Scientist: The surface this binder covers is a sheet of strands, with nearby loops and a helix, on a bacterial Transposase IS200-like domain-containing protein.

The target reads: MGMKKTITPLEHQRDEHRVHLIAYRLIWCPRRRKSVLTGPIAHRCRELIREKCQEKSWEIIQLDIQPEHVHLLIRAWPTNSAAEVVKECKRITAHHLRHEFPALLKLPSMWTRSYFASTAGDISQETIQRYIDAQKGI

The starting 67-residue minibinder reads: MTPQEMLQLLVDSMNATSRMLSATDSPEEKKRLRETFSRLWDAAEELKKEYGLSSFDGGAKGDDADQ

Predicted complex (target, then binder):
């Protein structure tokens, strides 16, 4: 690229830019999948995640907090693993949420140990249903 | 399809289900989608345990201690 005087098409430049960035789709749950992420707790959880991502220069594409899970679509550099992103978000939220909302101390910990990650694109509702049906053994 | 490929698709399905939850205001649809999410989560966890899989990441084994 740097040795040529050719005009690089905008679409090609965007493709090269996308190759340098990784979008992670991340899901994790409160311990025992308790539906605790509501009202002020959900609001505070969102603030803390946004603060951490700004600190790390990670781009939040979408952040949805449901009562029983967090869904985060985020862009990070290839040197940032999905595990690192989740670990940082879990750490800051576990610390502050349990301190600020004593009801959360009834849980053994704020979050499950597991999380799930994907870099794949969106998947259709039809495909989701097919996978659910296959898991039922039908 | 290999177990690892199935796990990845279950995870993608959970992501899609979560997005649909955010997009709907219908209480009945929310209830259905949460049930779907729960089944997908359980299926993915069971598959991961049965075949000793990890999700798509280079996750360190010590991360459990920090959660």
């Amino acid at each position: 690229m740097g040795m040529k005087k050719t005009i690089t098409p905008l679409e090609h430049q965007r493709d090269e830019h996308r190759v340098h960035l990784i979008a992670y789709r991340l899901i994790w749950c409160p311990r025992r999948r308790k539906s605790v992420l509501t009202g002020p707790i959900a609001h505070r959880c969102r603030e803390l995640i946004r603060e951490k991502c700004q600190e790390k220069s990670w781009e939040i594409i979408q952040l949805d907090i449901q009562p029983e899970h967090v869904h985060l679509l985020i862009r990070a550099w290839p040197t940032n693993s999905a595990a690192e992103v989740v670990k940082e978000c879990k750490r800051i939220t576990a610390h502050h949420l349990r301190h600020e909302f004593p009801a959360l101390l009834k849980l053994p910990s704020m979050w499950t140990r597991s999380y799930f990650a994907s870099t794949a694109g969106d998947i259709s509702q039809e495909t989701i249903q097919r996978y659910i049906d296959a898991q039922k053994g039908i | 399809m290999t177990p690892q490929e199935m796990l990845q698709l279950l995870v993608d399905s959970m992501n899609a289900t979560s997005r649909m939850l955010s997009a709907t205001d219908s209480p009945e649809e929310k209830k259905r989608l949460r049930e779907t999410f729960s089944r997908l989560w359980d299926a993915a966890e069971e598959l991961k345990k049965e075949y000793g899989l990890s999700s798509f990441d280079g996750g360190a084994k010590g991360d459990d201690a920090d959660q």

How do they meet?

Colleague: Two binder helices lie against the sheet, around target I27, H69 and F116, and a loop trails behind them. Every structure and effect on binding here is a computed judgement of a predicted interface, not a measurement.

Scientist: What does Q to L at position 8 do in the opening round?

Colleague: It ranks about the same. In the binder's first helix, glutamine only grazes target S118, and leucine finds no lasting partner. The parent sequence, meaning the best so far, stays.

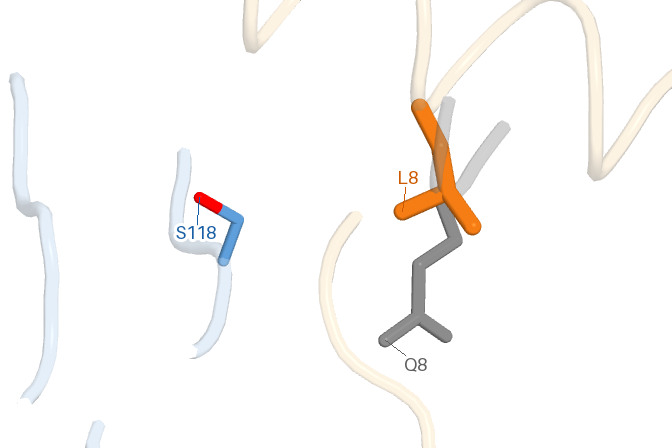
Q to L at position 8 beside target S118, with the old side chain gray, the new one orange and target residues blue. These views use one predicted model apiece and draw its polar contacts as dashes; the text counts only contacts that most of the models share.

Scientist: And L to K at position 40?

Colleague: Computed binding holds level. This second-helix leucine has no stable contact, whereas lysine hydrogen-bonds to target Q125. The pose shifts and binder F56 leaves target T119, so gains and losses may cancel.

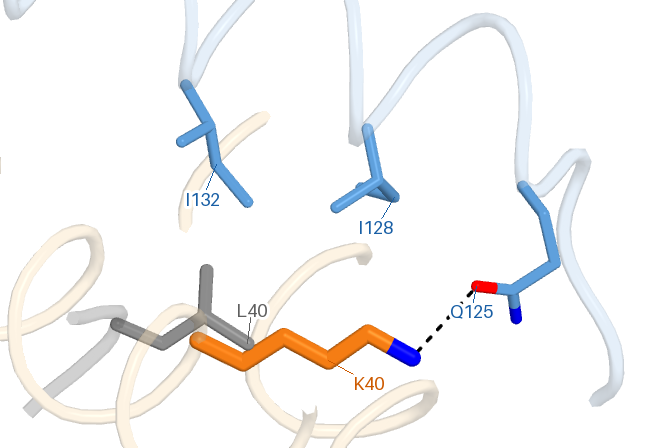
L to K at position 40, with target Q125, I128 and I132.

Scientist: What about W to H at position 41?

Colleague: That ranks far worse. From the second helix, tryptophan rests against target I27, W28, C29, R33 and F116. With histidine, the binder cannot be placed reliably. Its smaller, more polar ring probably cannot cover that largely hydrophobic patch, so tryptophan stays.

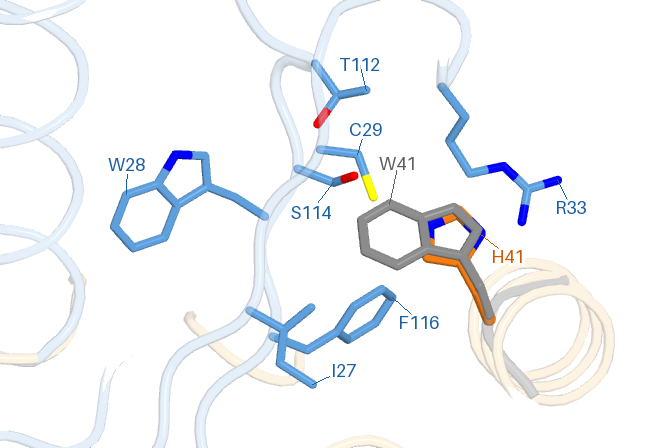
W to H at position 41, with target I27, W28, C29, R33 and F116.

Scientist: How does R to Y at position 34 fare?

Colleague: The ranking hardly moves. The second-helix arginine touches target P67 and forms a salt bridge with E68. In a shifted pose, tyrosine hydrogen-bonds to target D64 and H71 instead, but binder N15 and S18 lose their hydrogen bonds, an apparently even trade.

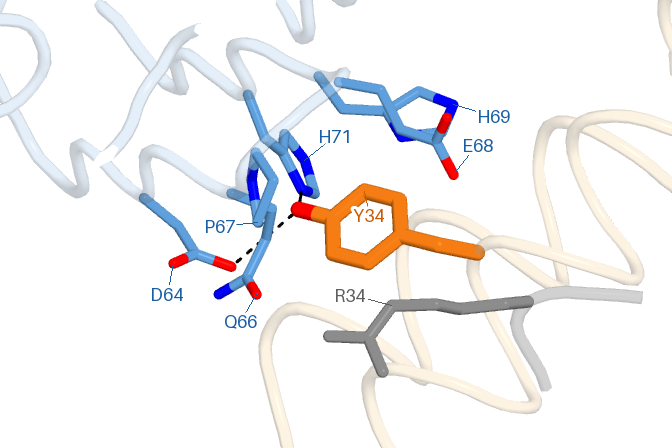
R to Y at position 34, with target D64, P67, E68 and H71.

Scientist: And N to S at position 15?

Colleague: The modelled interaction gets stronger. Asparagine, in the first helix, lies against target R25 and I27 and hydrogen-bonds to H71. Serine keeps that bond while the pose shifts, and binder D12 gains a salt bridge to target R25. The smaller side chain may let the helix settle better on the sheet. S15 joins the parent sequence.

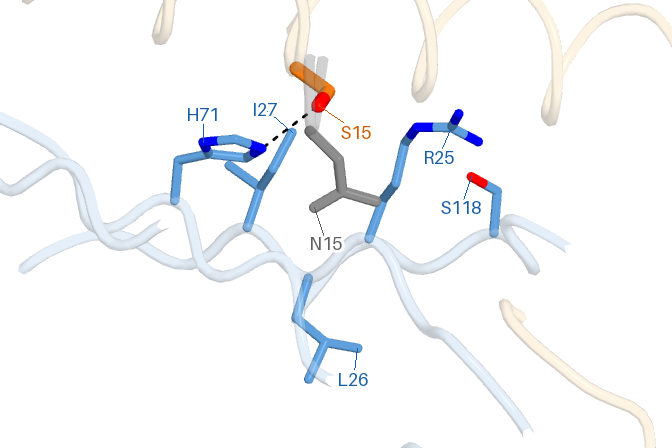
N to S at position 15, with target R25, I27 and H71.

Scientist: What comes of D to S at position 66?

Colleague: Predicted affinity is much the same. In the binder's tail, the aspartate's backbone hydrogen-bonds to target R113, while serine merely brushes target R31. That bond seems dispensable.

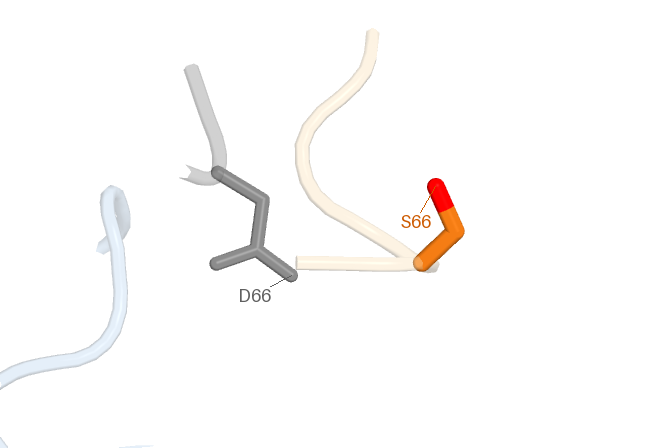
D to S at position 66, with no target residue near enough to draw.

Scientist: And S to Q at position 22?

Colleague: It ranks alongside the parent sequence. This first-helix serine hydrogen-bonds to target D64 and Q66. Glutamine, also polar, keeps the Q66 bond and leans on D64, so its extra length appears to add little.

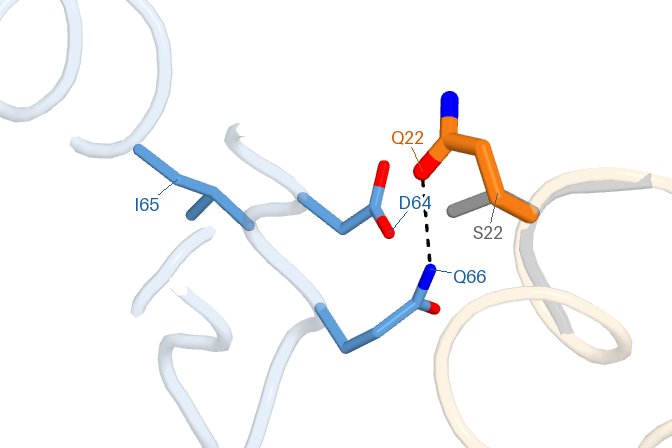
S to Q at position 22, with target D64, I65 and Q66.

Scientist: What about D to N at position 66?

Colleague: Computed binding is essentially unchanged. Asparagine removes the charge, and the backbone bond to target R113 goes unreplaced, again suggesting that this position contributes little.

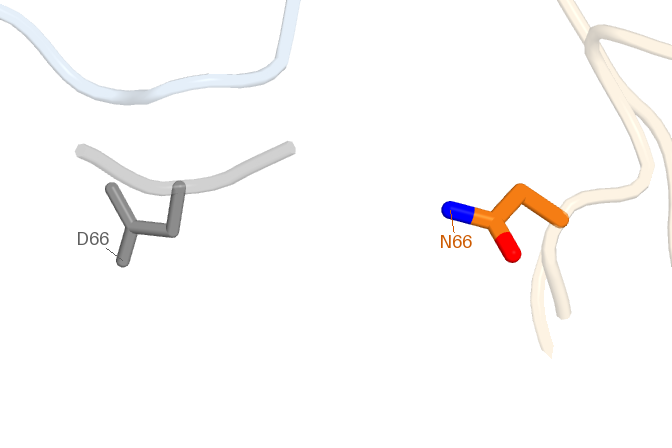
D to N at position 66, with no target residue within drawing range.

Scientist: How does Q to K at position 8 fare?

Colleague: It is expected to enhance affinity. Glutamine now rests on target S118, whereas lysine hydrogen-bonds to the backbone of target T119 and lies along D122 and I123. A long side chain with a positive tip plausibly suits that backbone and the acidic neighbour. K8 is carried forward with S15.

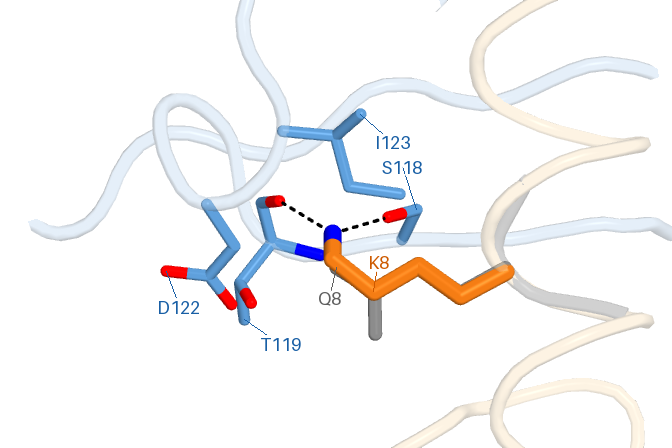
Q to K at position 8, with target S118, T119, D122 and I123.

Scientist: And F to I at position 56?

Colleague: This round is about even. In the binder's loop, phenylalanine contacts target Y24, A82, A117 and T119. Isoleucine retains Y24 and A117 and adds target S118, so a smaller hydrophobic group seems sufficient.

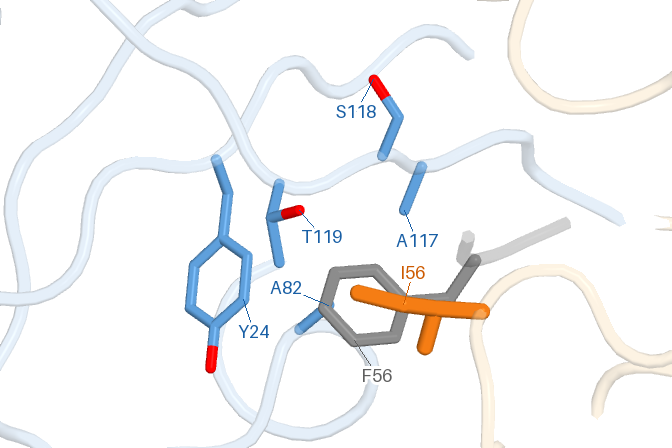
F to I at position 56, with target Y24, A82, A117, S118 and T119.

Scientist: What does K to R at position 8 do?

Colleague: The modelled interaction is about as strong. Arginine preserves the backbone bond to target T119 and the contact with I123, which fits a preference for long, basic side chains. It also approaches the positive target R25, possibly offsetting any benefit. Lysine stays.

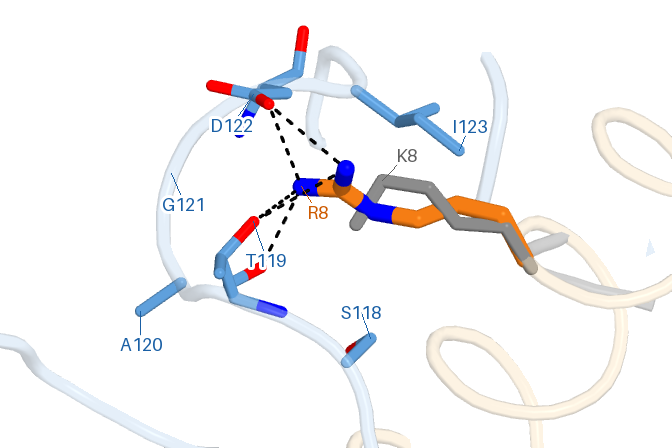
K to R at position 8, with target T119, D122 and I123.

Scientist: And S to L at position 13?

Colleague: No real difference in affinity is expected. Serine, in the first helix, touches target I132. Leucine meets target Y131 instead, while binder L9 and L10 lose that ring, so the packing seems merely redistributed.

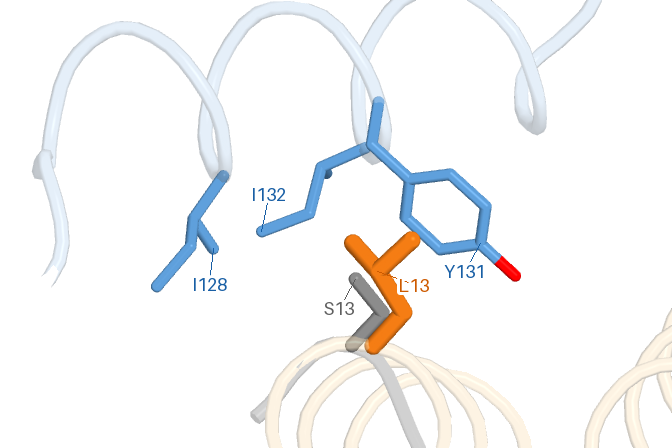
S to L at position 13, with target I128, Y131 and I132.

Scientist: What about D to Y at position 63?

Colleague: It ranks about level. The tail aspartate only skims target R113, and tyrosine only skims target S81, so the ring apparently finds nowhere to bury itself.

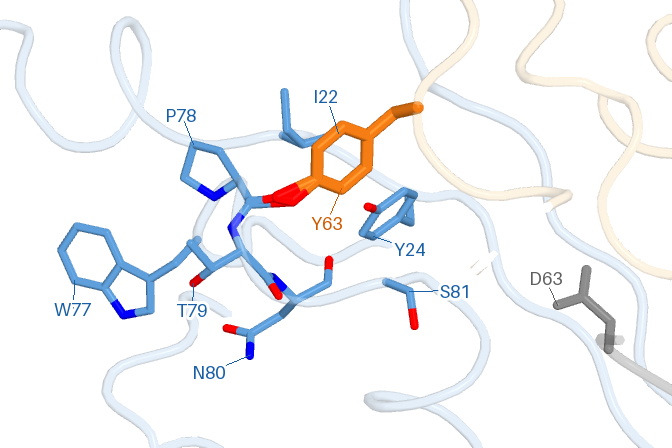
D to Y at position 63, with target W77, N80 and S81.

Scientist: And D to T at position 63?

Colleague: Computed binding stays put. Threonine gives up the glancing contact with target R113 and holds nothing consistently, suggesting that the negative charge is unnecessary.

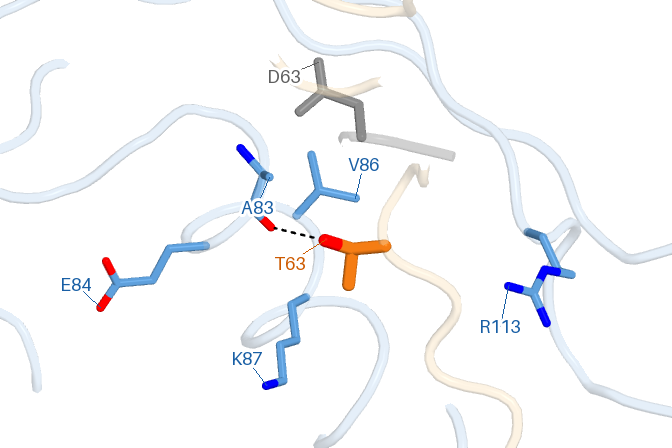
D to T at position 63, with target E84, K87 and R113.

Scientist: How about E to K at position 45?

Colleague: The change is roughly neutral in the ranking. Glutamate in the second helix lies against target F116, which lysine hardly reaches. The glutamate has no salt bridge to the target, perhaps explaining why reversing its charge is tolerated.

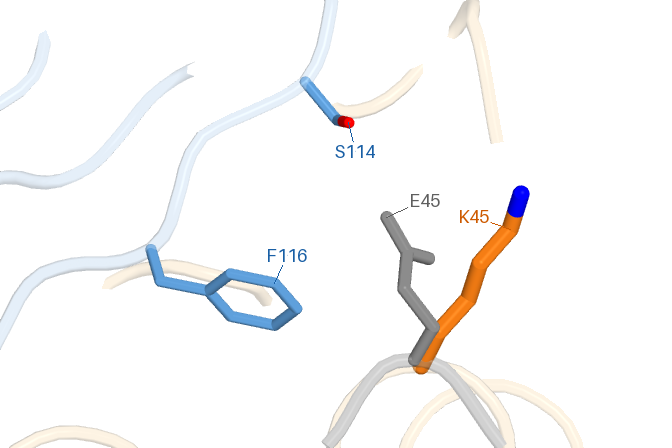
E to K at position 45, with target S114 and F116.

Scientist: What comes of S to F at position 13?

Colleague: Predicted affinity remains similar. Phenylalanine trades serine's contact with target I132 for T127, I128 and Y131. As with leucine, binder L9 and L10 lose target Y131, so added bulk may just displace its neighbours.

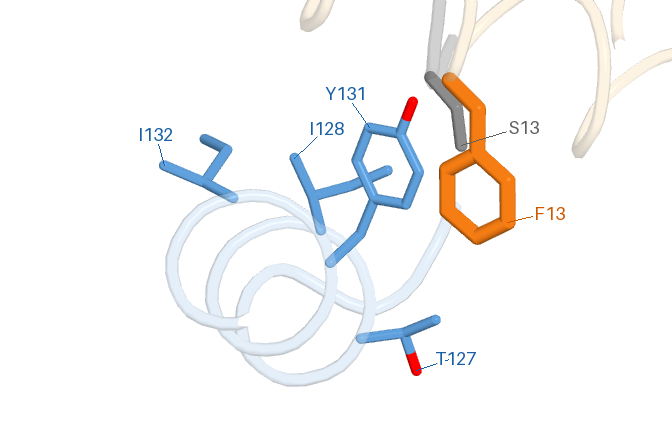
S to F at position 13, with target T127, I128, Y131 and I132.

Scientist: And W to E at position 41?

Colleague: Computed binding goes down sharply. Tryptophan spans the target patch from I27 to F116, and with glutamate no dependable pose emerges. A charged group is likely costly to bury there, and histidine's result also points to a need for a broad hydrophobic face. Tryptophan stays.

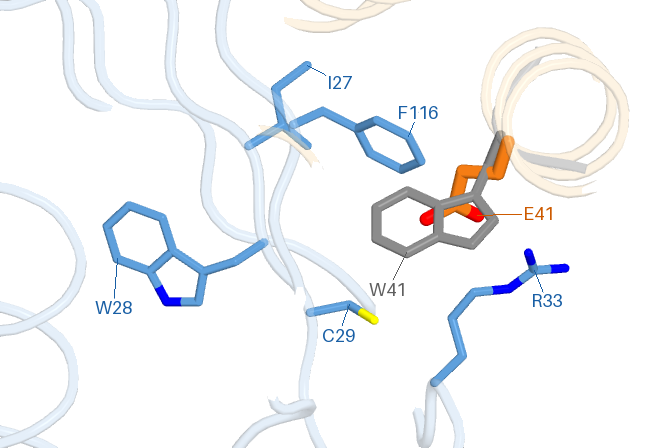
W to E at position 41, with target I27, W28, C29, R33 and F116.

Scientist: What does R to S at position 34 do?

Colleague: It ranks much like the parent sequence. Arginine by now contacts only target P67, and serine just brushes target E68, so there is probably little to lose.

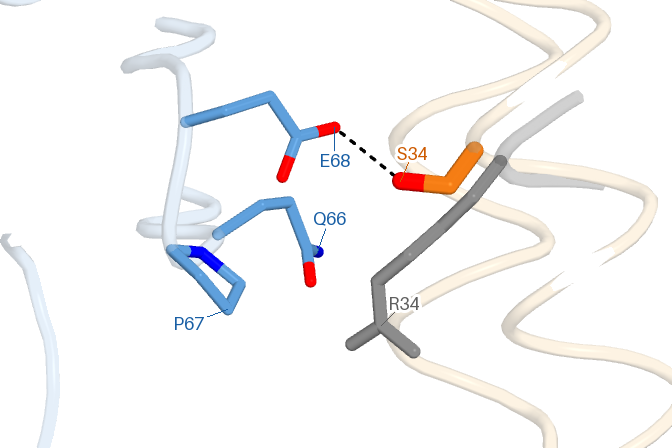
R to S at position 34, with target Q66, P67 and E68.

Scientist: Which design ranks best overall?

Colleague: The one combining N to S at position 15 with Q to K at position 8. It ranks far better than the start, and its interface is predicted with confidence.

Its sequence is: MTPQEMLKLLVDSMSATSRMLSATDSPEEKKRLRETFSRLWDAAEELKKEYGLSSFDGGAKGDDADQ

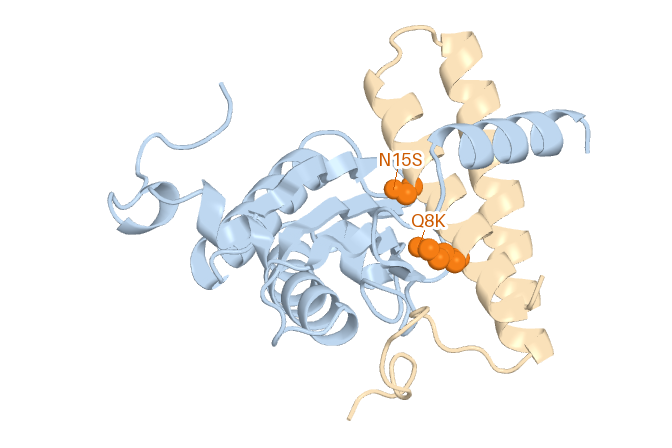
The whole final complex, with the target pale blue, the binder pale orange and side chains that differ from the start as orange spheres.

Scientist: So what does this target want from a binder?

Colleague: The predictions favor tryptophan at position 41 against the target's I27 and F116 patch, a small hydrogen-bonding residue at 15 facing target H71, and a long, basic one at 8 reaching the backbone of target T119.

Around these, binder L7, V11, M14 and F37 supply hydrophobic packing, while binder D12 and D42 pair with target R25 and R33 respectively, though no round tests those positions.

Positions 13, 22, 34, 40, 45, 56, 63 and 66 tolerate the changes tried without predicted gain, so extra bulk or new contacts alone are not enough. What the predictions most clearly disfavor is a smaller polar or charged side chain at position 41.